# Side-chain chemistry of a nanobody against a helix-turn-helix regulator

A surface that mixes acidic, basic and nonpolar side chains poses a chemical problem: a binder must cover the nonpolar parts without burying charges that have no partner. The site examined here, on a helix-turn-helix transcriptional regulator from Actinomycetes, spreads such a mixture across helices, strands and loops.

Target sequence: MARATAPRKHSARPAPPRKRRYRERSGLTAALDVVGERWTLLLVRELLRAPRRYGELLEALPGIGTNLLVNRVRDLEAAGVLRRVLAPSPQSAVVYELTDRGRTLGPAVDALEAWGDASIDR

Starting nanobody: QVQLVESGGGLVQPGGSLRLSCAASGFPLIFFLLTWVRQAPGKGPEWIAVIIGPGYIERTDSTKGRFTISRDNAKNTLYLQMTSLKPEDTALYYCAKLLSIIGALDYRGPGTQVTVSS

The predicted pose of the binder on its target:
């Protein structure tokens, strides 16, 4: 991402608050740009477990607001981590699933969970 | 490099059981979409079951619950437990990695033959 503040495309309409961007450019900062927001890795973990309808994601992430979940899904879709598919069986439904690239986050999610489990169990 | 290698096929009498194995390398099975497919002589491929993550499983009705898909994460190996085998189960069985729950094979193994005959 550009470190210098990029000009806004519309001078008459305020831009949404910009999230801070890392000055460092590395594999880790690139990863954090995609998965570093609250709820995002929990959303990825749910999709590693199964394809999910939107309502199922809300149920699996208690306390997430609807607007925030929409934003997280949109951002991950734009980053190529998940997609929407029309699942034909048993009933037609739009579900979210991870892309092949998104599934490569699996080892990272597991490592963070193991690290966190060690802290909780002590 | 992705590899899938099946084993455990063979000749078995009707009513018998077999466990097929699919050893994977180049990727951890637990995070991806894995399926068993069979192809009988003169017929098209028939999807049997798919597994993703720790507990998401779908199976075809055609095996009527006689076949169970499972995985051993420590061995990075997918299994198909087959019971009450019938002559119509005779086929080449192979495992595959899918790109989506709606299909699209990414990679498949060469398969292992199962022959059910008296």

All structures and binding effects described here are computed, and however plausible, none has been measured. Numbering runs sequentially along each chain and follows no antibody scheme.

In the starting model, binder CDR1 lies against the target's helical stretch from Asp100 to Asp110, CDR2 meets target Arg49 to Pro51, and CDR3 reaches the strands carrying target Arg83 and Glu97. Each trial mutates the parent, meaning the best binder so far.

## 1. Phe31Ser/Ile101Lys/Asp106His

With Phe31Ser/Ile101Lys/Asp106His, predicted binding is far looser than the parent's. In the parent, binder Phe31 rests on target Leu48, Gly106, Pro107 and Asp110, and binder Ile101 on target Pro51 and Val85. Losing these nonpolar side chains plausibly outweighs any relief of repulsion between binder Asp106 and target Asp100. The variant cannot be placed reliably, so its contacts are unknown.

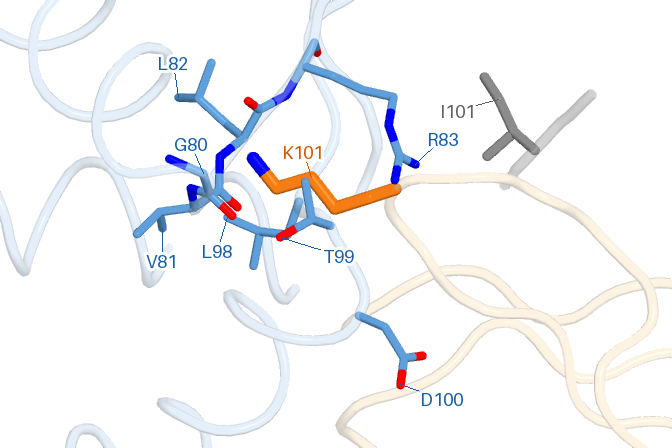
Ile101Lys overlaid on the parent's pose near target Arg83 and Asp100, with the old side chain gray, the new one orange and target residues blue. Dashes in these pictures mark polar contacts in a single prediction; only those that persist from model to model count as bonds in the text.

## 2. Phe31Tyr/Gly55Asp/Ile102Thr

Provided Phe31Tyr/Gly55Asp/Ile102Thr is present, the binder's hold is expected to tighten. Binder Tyr31 keeps the ring packing and the backbone hydrogen bond to target Arg103, and adds a hydrogen bond to target Asp110, whose carboxylate suits a hydroxyl donor. Binder Asp55 grazes target Arg49, and binder Thr102 settles against target Val85. No mutation can be credited alone, and all three enter the new parent.

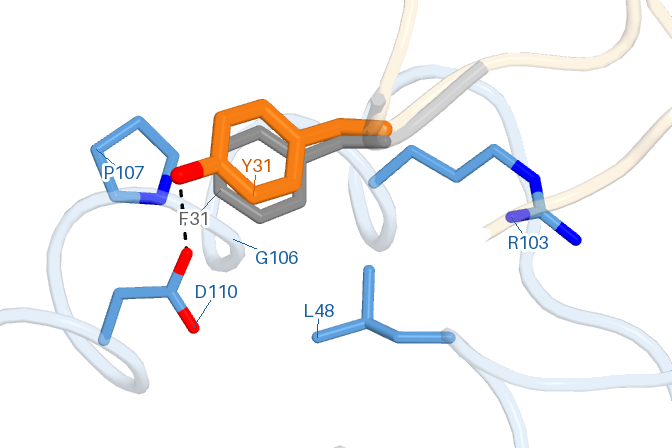
Phe31Tyr among target Leu48, Arg103, Gly106, Pro107 and Asp110.

## 3. Lys97Asn

On this prediction, Lys97Asn would make binding much weaker. Binder Lys97 forms a salt bridge with target Asp100, which the shorter, neutral asparagine cannot reproduce, and no dependable complex emerges. This single mutation shows that the position matters, most likely through that charge pair. The parent keeps its lysine.

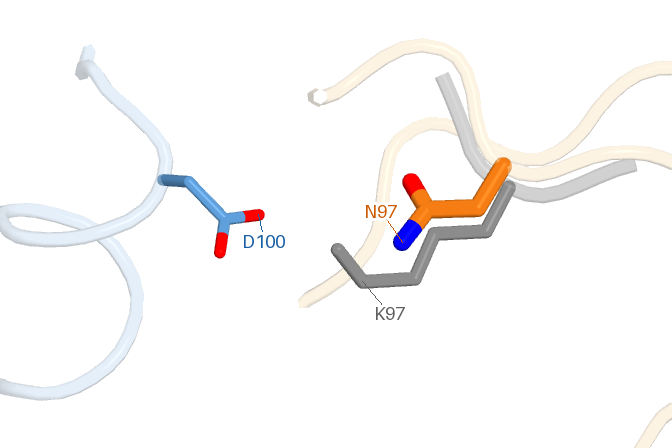
Lys97Asn overlaid on the parent's pose beside target Asp100.

## 4. Pro54Gly/Leu99Val/Ser100Gly

In essence, Pro54Gly/Leu99Val/Ser100Gly pushes predicted binding downward. Binder position 54 loses its contact with target Arg49, and binder position 100 its hydrogen bond to target Glu97. Binder Val99 retains the backbone bond to target Arg83 but no longer lies against target Asp100. The smaller side chains cover less surface, and the glycines may also make the loops costlier to order.

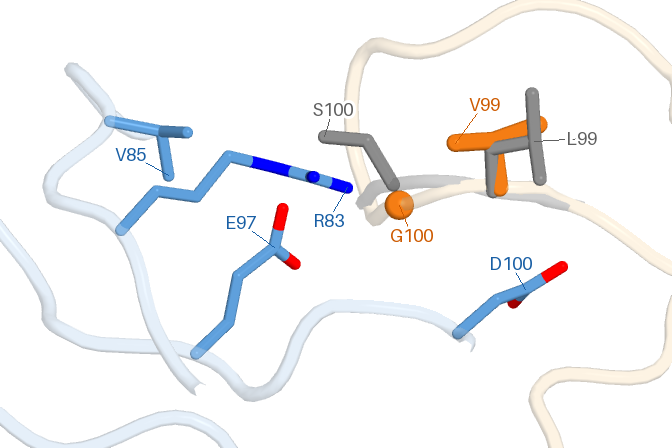
Leu99Val and Ser100Gly with target Arg83, Val85, Glu97 and Asp100.

## 5. Gly53Glu/Lys97Phe/Ile101Val

The Gly53Glu/Lys97Phe/Ile101Val variant is predicted to be far less able to bind. Its position on the target is uncertain, but phenylalanine cannot form the salt bridge to target Asp100, and trial 3 suggests that this loss could suffice. The effects of the new glutamate and the shorter valine cannot be separated from it.

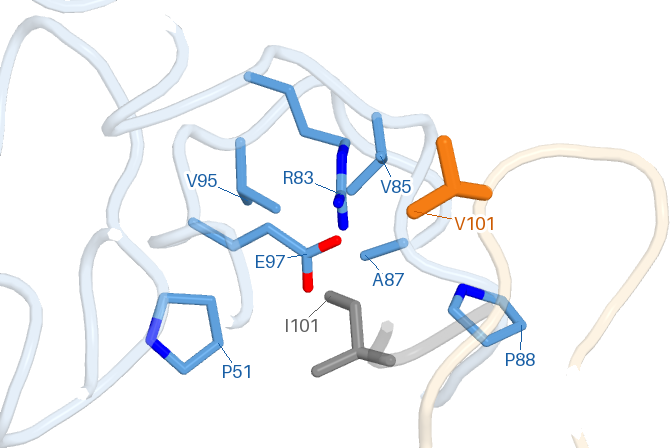
Ile101Val superimposed on the parent's pose near target Pro51, Val85, Ala87 and Glu97.

## 6. Tyr56Ile/Glu58Val/Leu99Tyr

For Tyr56Ile/Glu58Val/Leu99Tyr, the model indicates looser binding than the parent's. Binder Tyr56 covers target Ala50 and Pro51, whereas isoleucine reaches only the alanine. Binder Tyr99 keeps the leucine's contacts, and position 58 makes no lasting contact in either form. Aromatic rings stack well against proline, so the lost ring is the most evident candidate for the decline.

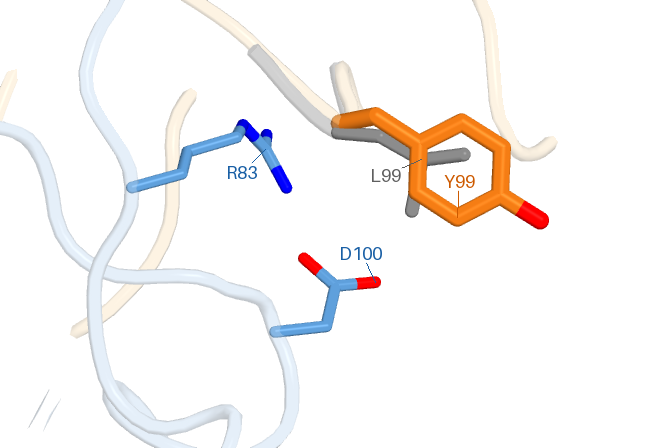
Leu99Tyr beside target Arg83 and Asp100.

## 7. Gly53Trp/Pro54Trp/Lys97Asn

With Gly53Trp/Pro54Trp/Lys97Asn in place, the binder's hold is expected to loosen sharply. No reliable bound arrangement is found. The tryptophans may crowd target Leu48 and Arg49, which face compact binder residues in the parent. However, Lys97Asn is already very damaging alone, so the trial says little about bulk in CDR2.

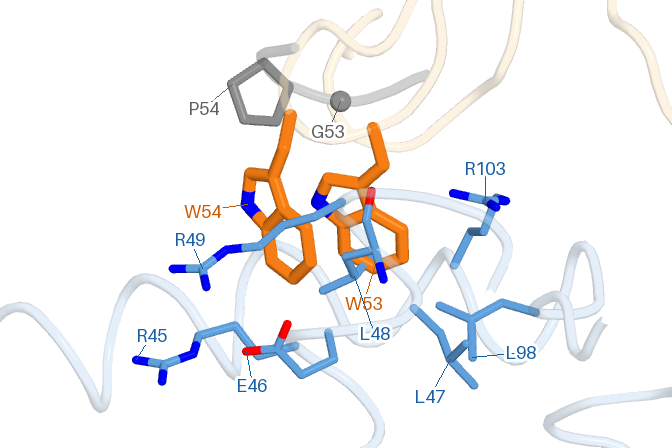
Gly53Trp and Pro54Trp overlaid on the parent's pose near target Leu47, Leu48 and Arg49.

## 8. Leu33Phe/Tyr56Phe/Ser100Thr

As modelled, Leu33Phe/Tyr56Phe/Ser100Thr would make binding weaker. Binder Phe33 keeps the contact with target Arg103 and extends to target Pro51 and Glu97, while binder Phe56 and Thr100 preserve their predecessors' interactions. Binder Ile101 loses its packing against target Val85, perhaps displaced by the added bulk. Otherwise the contacts do not explain the decline.

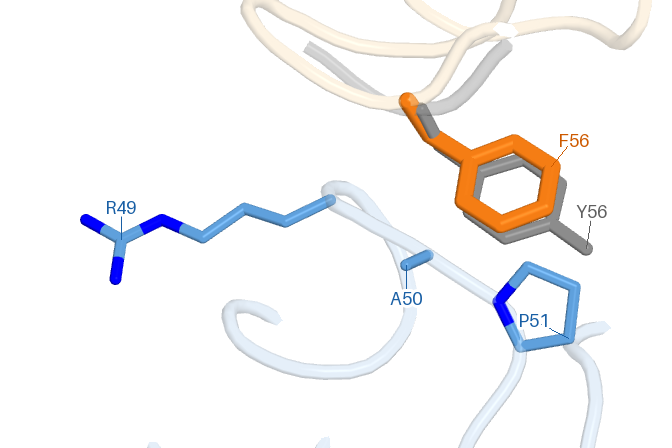
Tyr56Phe beside target Arg49, Ala50 and Pro51.

## 9. Pro54Trp/Glu58Trp/Ile101Ser

Overall, Pro54Trp/Glu58Trp/Ile101Ser pushes computed binding steeply downward. In the parent, binder Ile101 covers a nonpolar patch formed by target Pro51, Val85 and Ala87, for which a small, polar serine is probably a poor match. The tryptophans could also contribute, and without a trustworthy model of the complex the cause stays open.

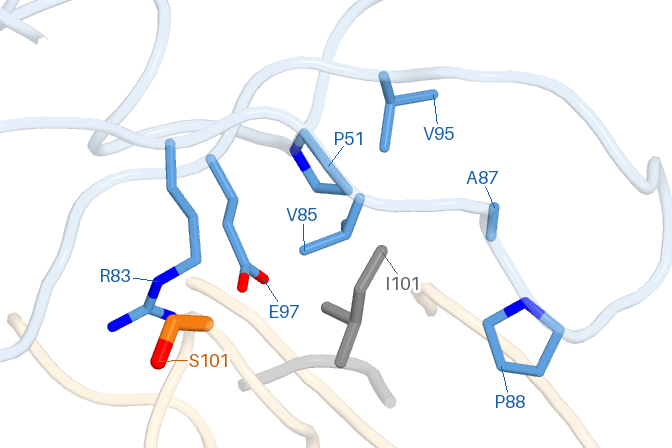
Ile101Ser superimposed on the parent's pose near target Pro51, Val85 and Ala87.

## 10. Tyr31Ser

Tyr31Ser is predicted to leave the nanobody much less able to bind. The variant has no well-defined placement. Serine retains a hydroxyl but lacks the ring that lies across target Leu48, Gly106 and Pro107, and it is probably too short to reach target Asp110. This isolated mutation points to a need for a broad aromatic face, consistent with trial 1.

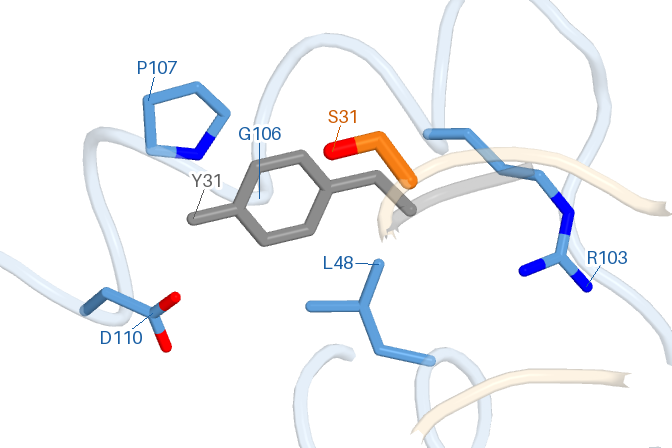
Tyr31Ser overlaid on the parent's pose among target Leu48, Gly106, Pro107 and Asp110.

## 11. Phe32Trp/Glu58Tyr/Ser100Tyr

With Phe32Trp/Glu58Tyr/Ser100Tyr, binding is computed to be far looser than the parent's. Binder Phe32 normally sits against target Asp100 and Arg103, and binder Ser100 hydrogen-bonds to target Glu97. Larger side chains may not fit in these places, although the bound geometry is too uncertain to show a clash or single out a mutation.

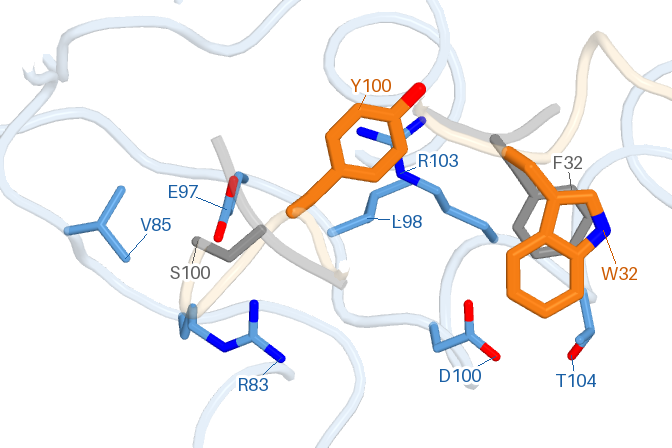
Ser100Tyr and Phe32Trp laid onto the parent's pose near target Arg83, Glu97, Asp100 and Arg103.

## 12. Ile52Gln

Provided Ile52Gln is present, the binder's hold is predicted to tighten. The parent's isoleucine rests against target Pro51, whereas glutamine hydrogen-bonds to target Arg103 and to the backbone of target Leu47 and Leu48. Its amide apparently satisfies polar groups that a hydrocarbon cannot. Binder Asp55 also gains a salt bridge with target Arg52. Despite some lost packing at binder Leu33, Leu99 and Ile101, this variant becomes the parent.

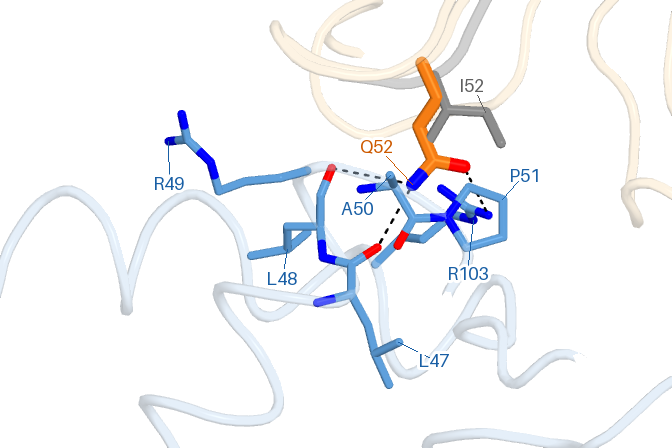
Ile52Gln with target Leu47, Leu48, Pro51 and Arg103.

## 13. Glu58His

On this prediction, Glu58His would make binding essentially no different. Neither side chain touches the target consistently, which probably explains the tolerance. Binder Asp55 gains a backbone hydrogen bond with target Arg49, and binder Ile101 regains target Ala87, without evident benefit. The parent keeps Glu58.

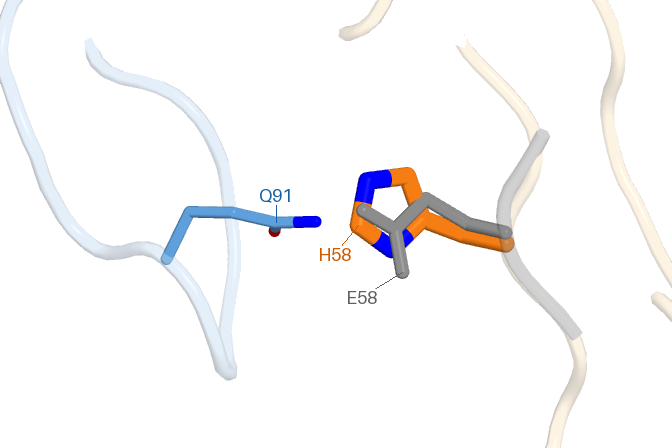
Glu58His shown with target Gln91.

## 14. Pro54Glu/Lys97Leu/Leu99Asp

In short, Pro54Glu/Lys97Leu/Leu99Asp drives predicted binding far downward. The model yields no credible complex. Leucine removes the positive partner of target Asp100, while binder Asp99 would put a negative charge near that same acid. An attraction may thus become a repulsion, though losing the lysine could account for the result alone.

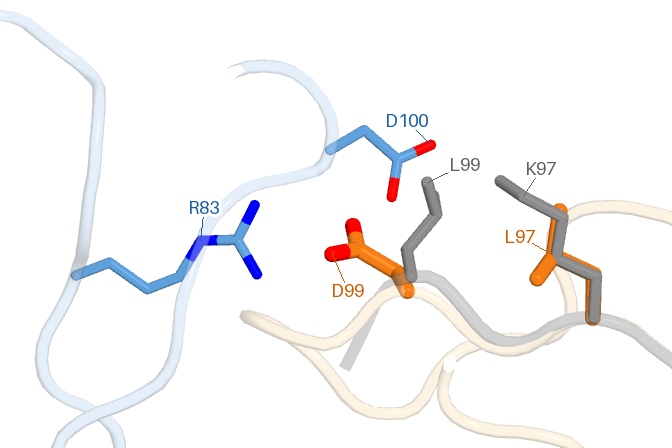
Leu99Asp and Lys97Leu overlaid on the parent's pose beside target Arg83 and Asp100.

## 15. Ile30Arg/Leu33Val/Leu105Ile

The Ile30Arg/Leu33Val/Leu105Ile variant is expected to be better able to bind. Binder Ile30 has no stable target contact, whereas the long, cationic arginine forms a salt bridge with target Asp110. Binder Val33 only brushes target Arg103, as the leucine does, and binder Ile105 stays off the interface.

The new charge pair is a plausible cause but is not tested alone, and other contacts also appear, including binder Gln52 packing against target Arg103. All three mutations pass into the parent.

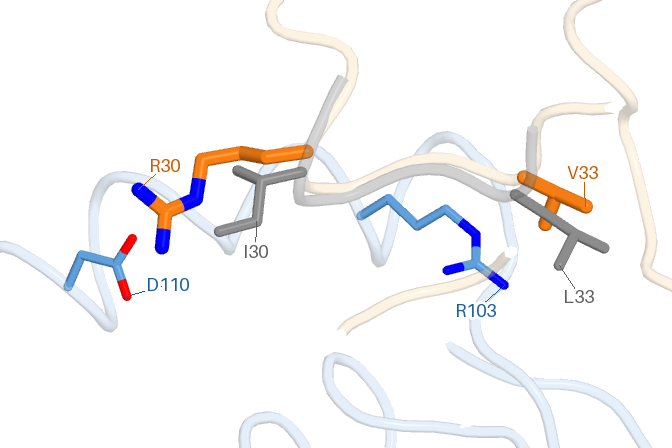
Ile30Arg and Leu33Val with target Arg103 and Asp110.

## 16. Ser100Glu

For Ser100Glu, modelled binding is far looser than the parent's. Binder Ser100 hydrogen-bonds to target Glu97. Glutamate gains a salt bridge with target Arg83 but sets its charge beside target Glu97, and the repulsion and lost hydrogen bond appear to outweigh that gain. Binder Gln52 also loses its bond to target Leu48, and binder Thr102 its contact with target Val85.

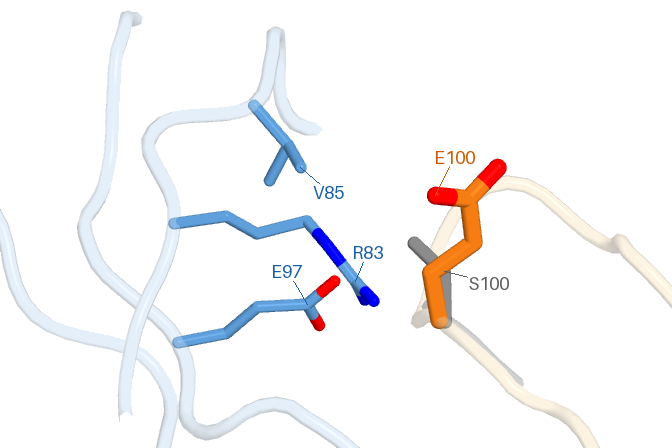
Ser100Glu beside target Arg83, Val85 and Glu97.

## 17. Gln52Leu/Gly53Asp/Pro54Glu

Once Gln52Leu/Gly53Asp/Pro54Glu is introduced, the binder's hold is expected to loosen greatly. Binder Leu52 lies against target Arg49, Ala50 and Arg103 but cannot reproduce the amide's bonds to the target backbone. Binder Asp53 touches target Arg49, while binder Glu54 loses that contact and binder Asp55 loses its salt bridge and backbone bond to the same arginine. The added acids form no new charge pairs, and together the mutations seem to dismantle a polar network.

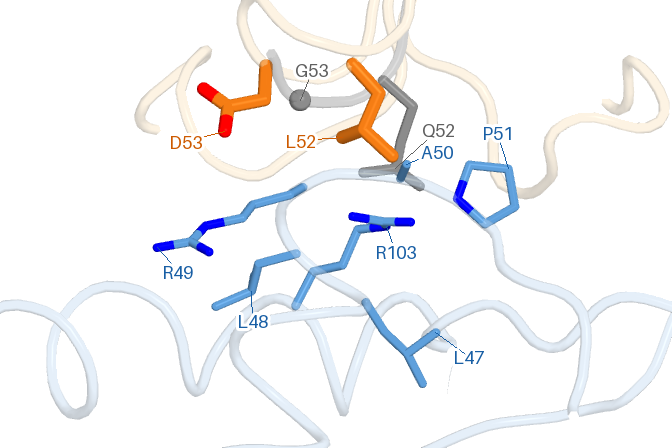
Gln52Leu and Gly53Asp with target Leu47, Leu48, Arg49, Ala50 and Arg103.

## 18. Gly53Glu/Ile101Val/Thr102Tyr

Taken together, Gly53Glu/Ile101Val/Thr102Tyr pushes predicted binding sharply downward. Binder Val101 gives up target Val85 and Ala87, which binder Tyr102 now covers along with neighboring residues, while binder Glu53 remains marginal. The nanobody shifts, separating binder Tyr31 from target Leu48 and binder Asp55 from target Arg49. The tyrosine's broad coverage may therefore come at the expense of the fit elsewhere.

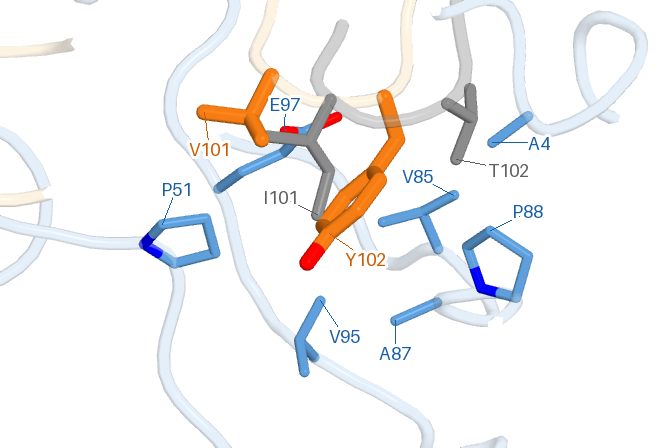
Thr102Tyr and Ile101Val with target Pro51, Val85, Ala87, Pro88, Val95 and Glu97.

## The resulting design and the target's preferences

The best design is the parent established in trial 15, which is predicted to bind far better than the starting nanobody. It carries Ile30Arg/Phe31Tyr/Leu33Val/Ile52Gln/Gly55Asp/Ile102Thr/Leu105Ile.

Final sequence: QVQLVESGGGLVQPGGSLRLSCAASGFPLRYFVLTWVRQAPGKGPEWIAVIQGPDYIERTDSTKGRFTISRDNAKNTLYLQMTSLKPEDTALYYCAKLLSITGAIDYRGPGTQVTVSS

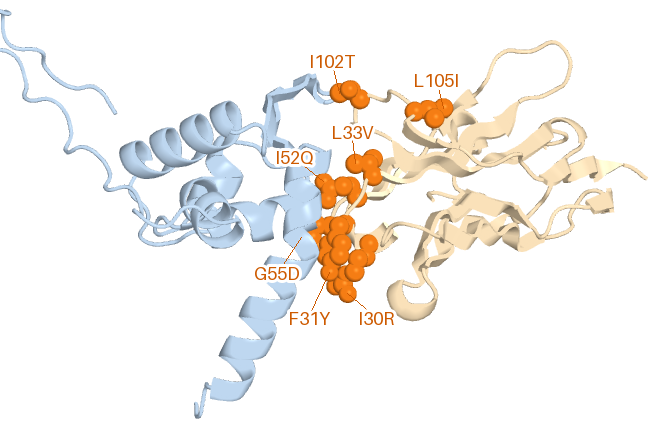
The whole final complex, with the target pale blue, the binder pale orange and side chains that differ from the start as orange spheres.

The predictions most clearly favor four binder features, each tested by a single mutation. These are an aromatic ring at 31 against the target helices, a glutamine at 52 that bonds to the target backbone, a lysine at 97 opposite target Asp100, and a small, neutral hydrogen-bond donor at 100 beside target Glu97.

Combined mutations lend weaker support to binder Arg30 near target Asp110, binder Asp55 near target Arg49 and Arg52, and binder Tyr56 and Ile101 over the nonpolar surface around target Pro51. They also favor keeping binder Gly53, Pro54 and a compact residue at 102.

The predictions disfavor shrinking the nonpolar anchors, removing the lysine, or placing an acid beside target Glu97. Added contacts tend to help modelled binding when the central ring packing and polar pairs remain intact.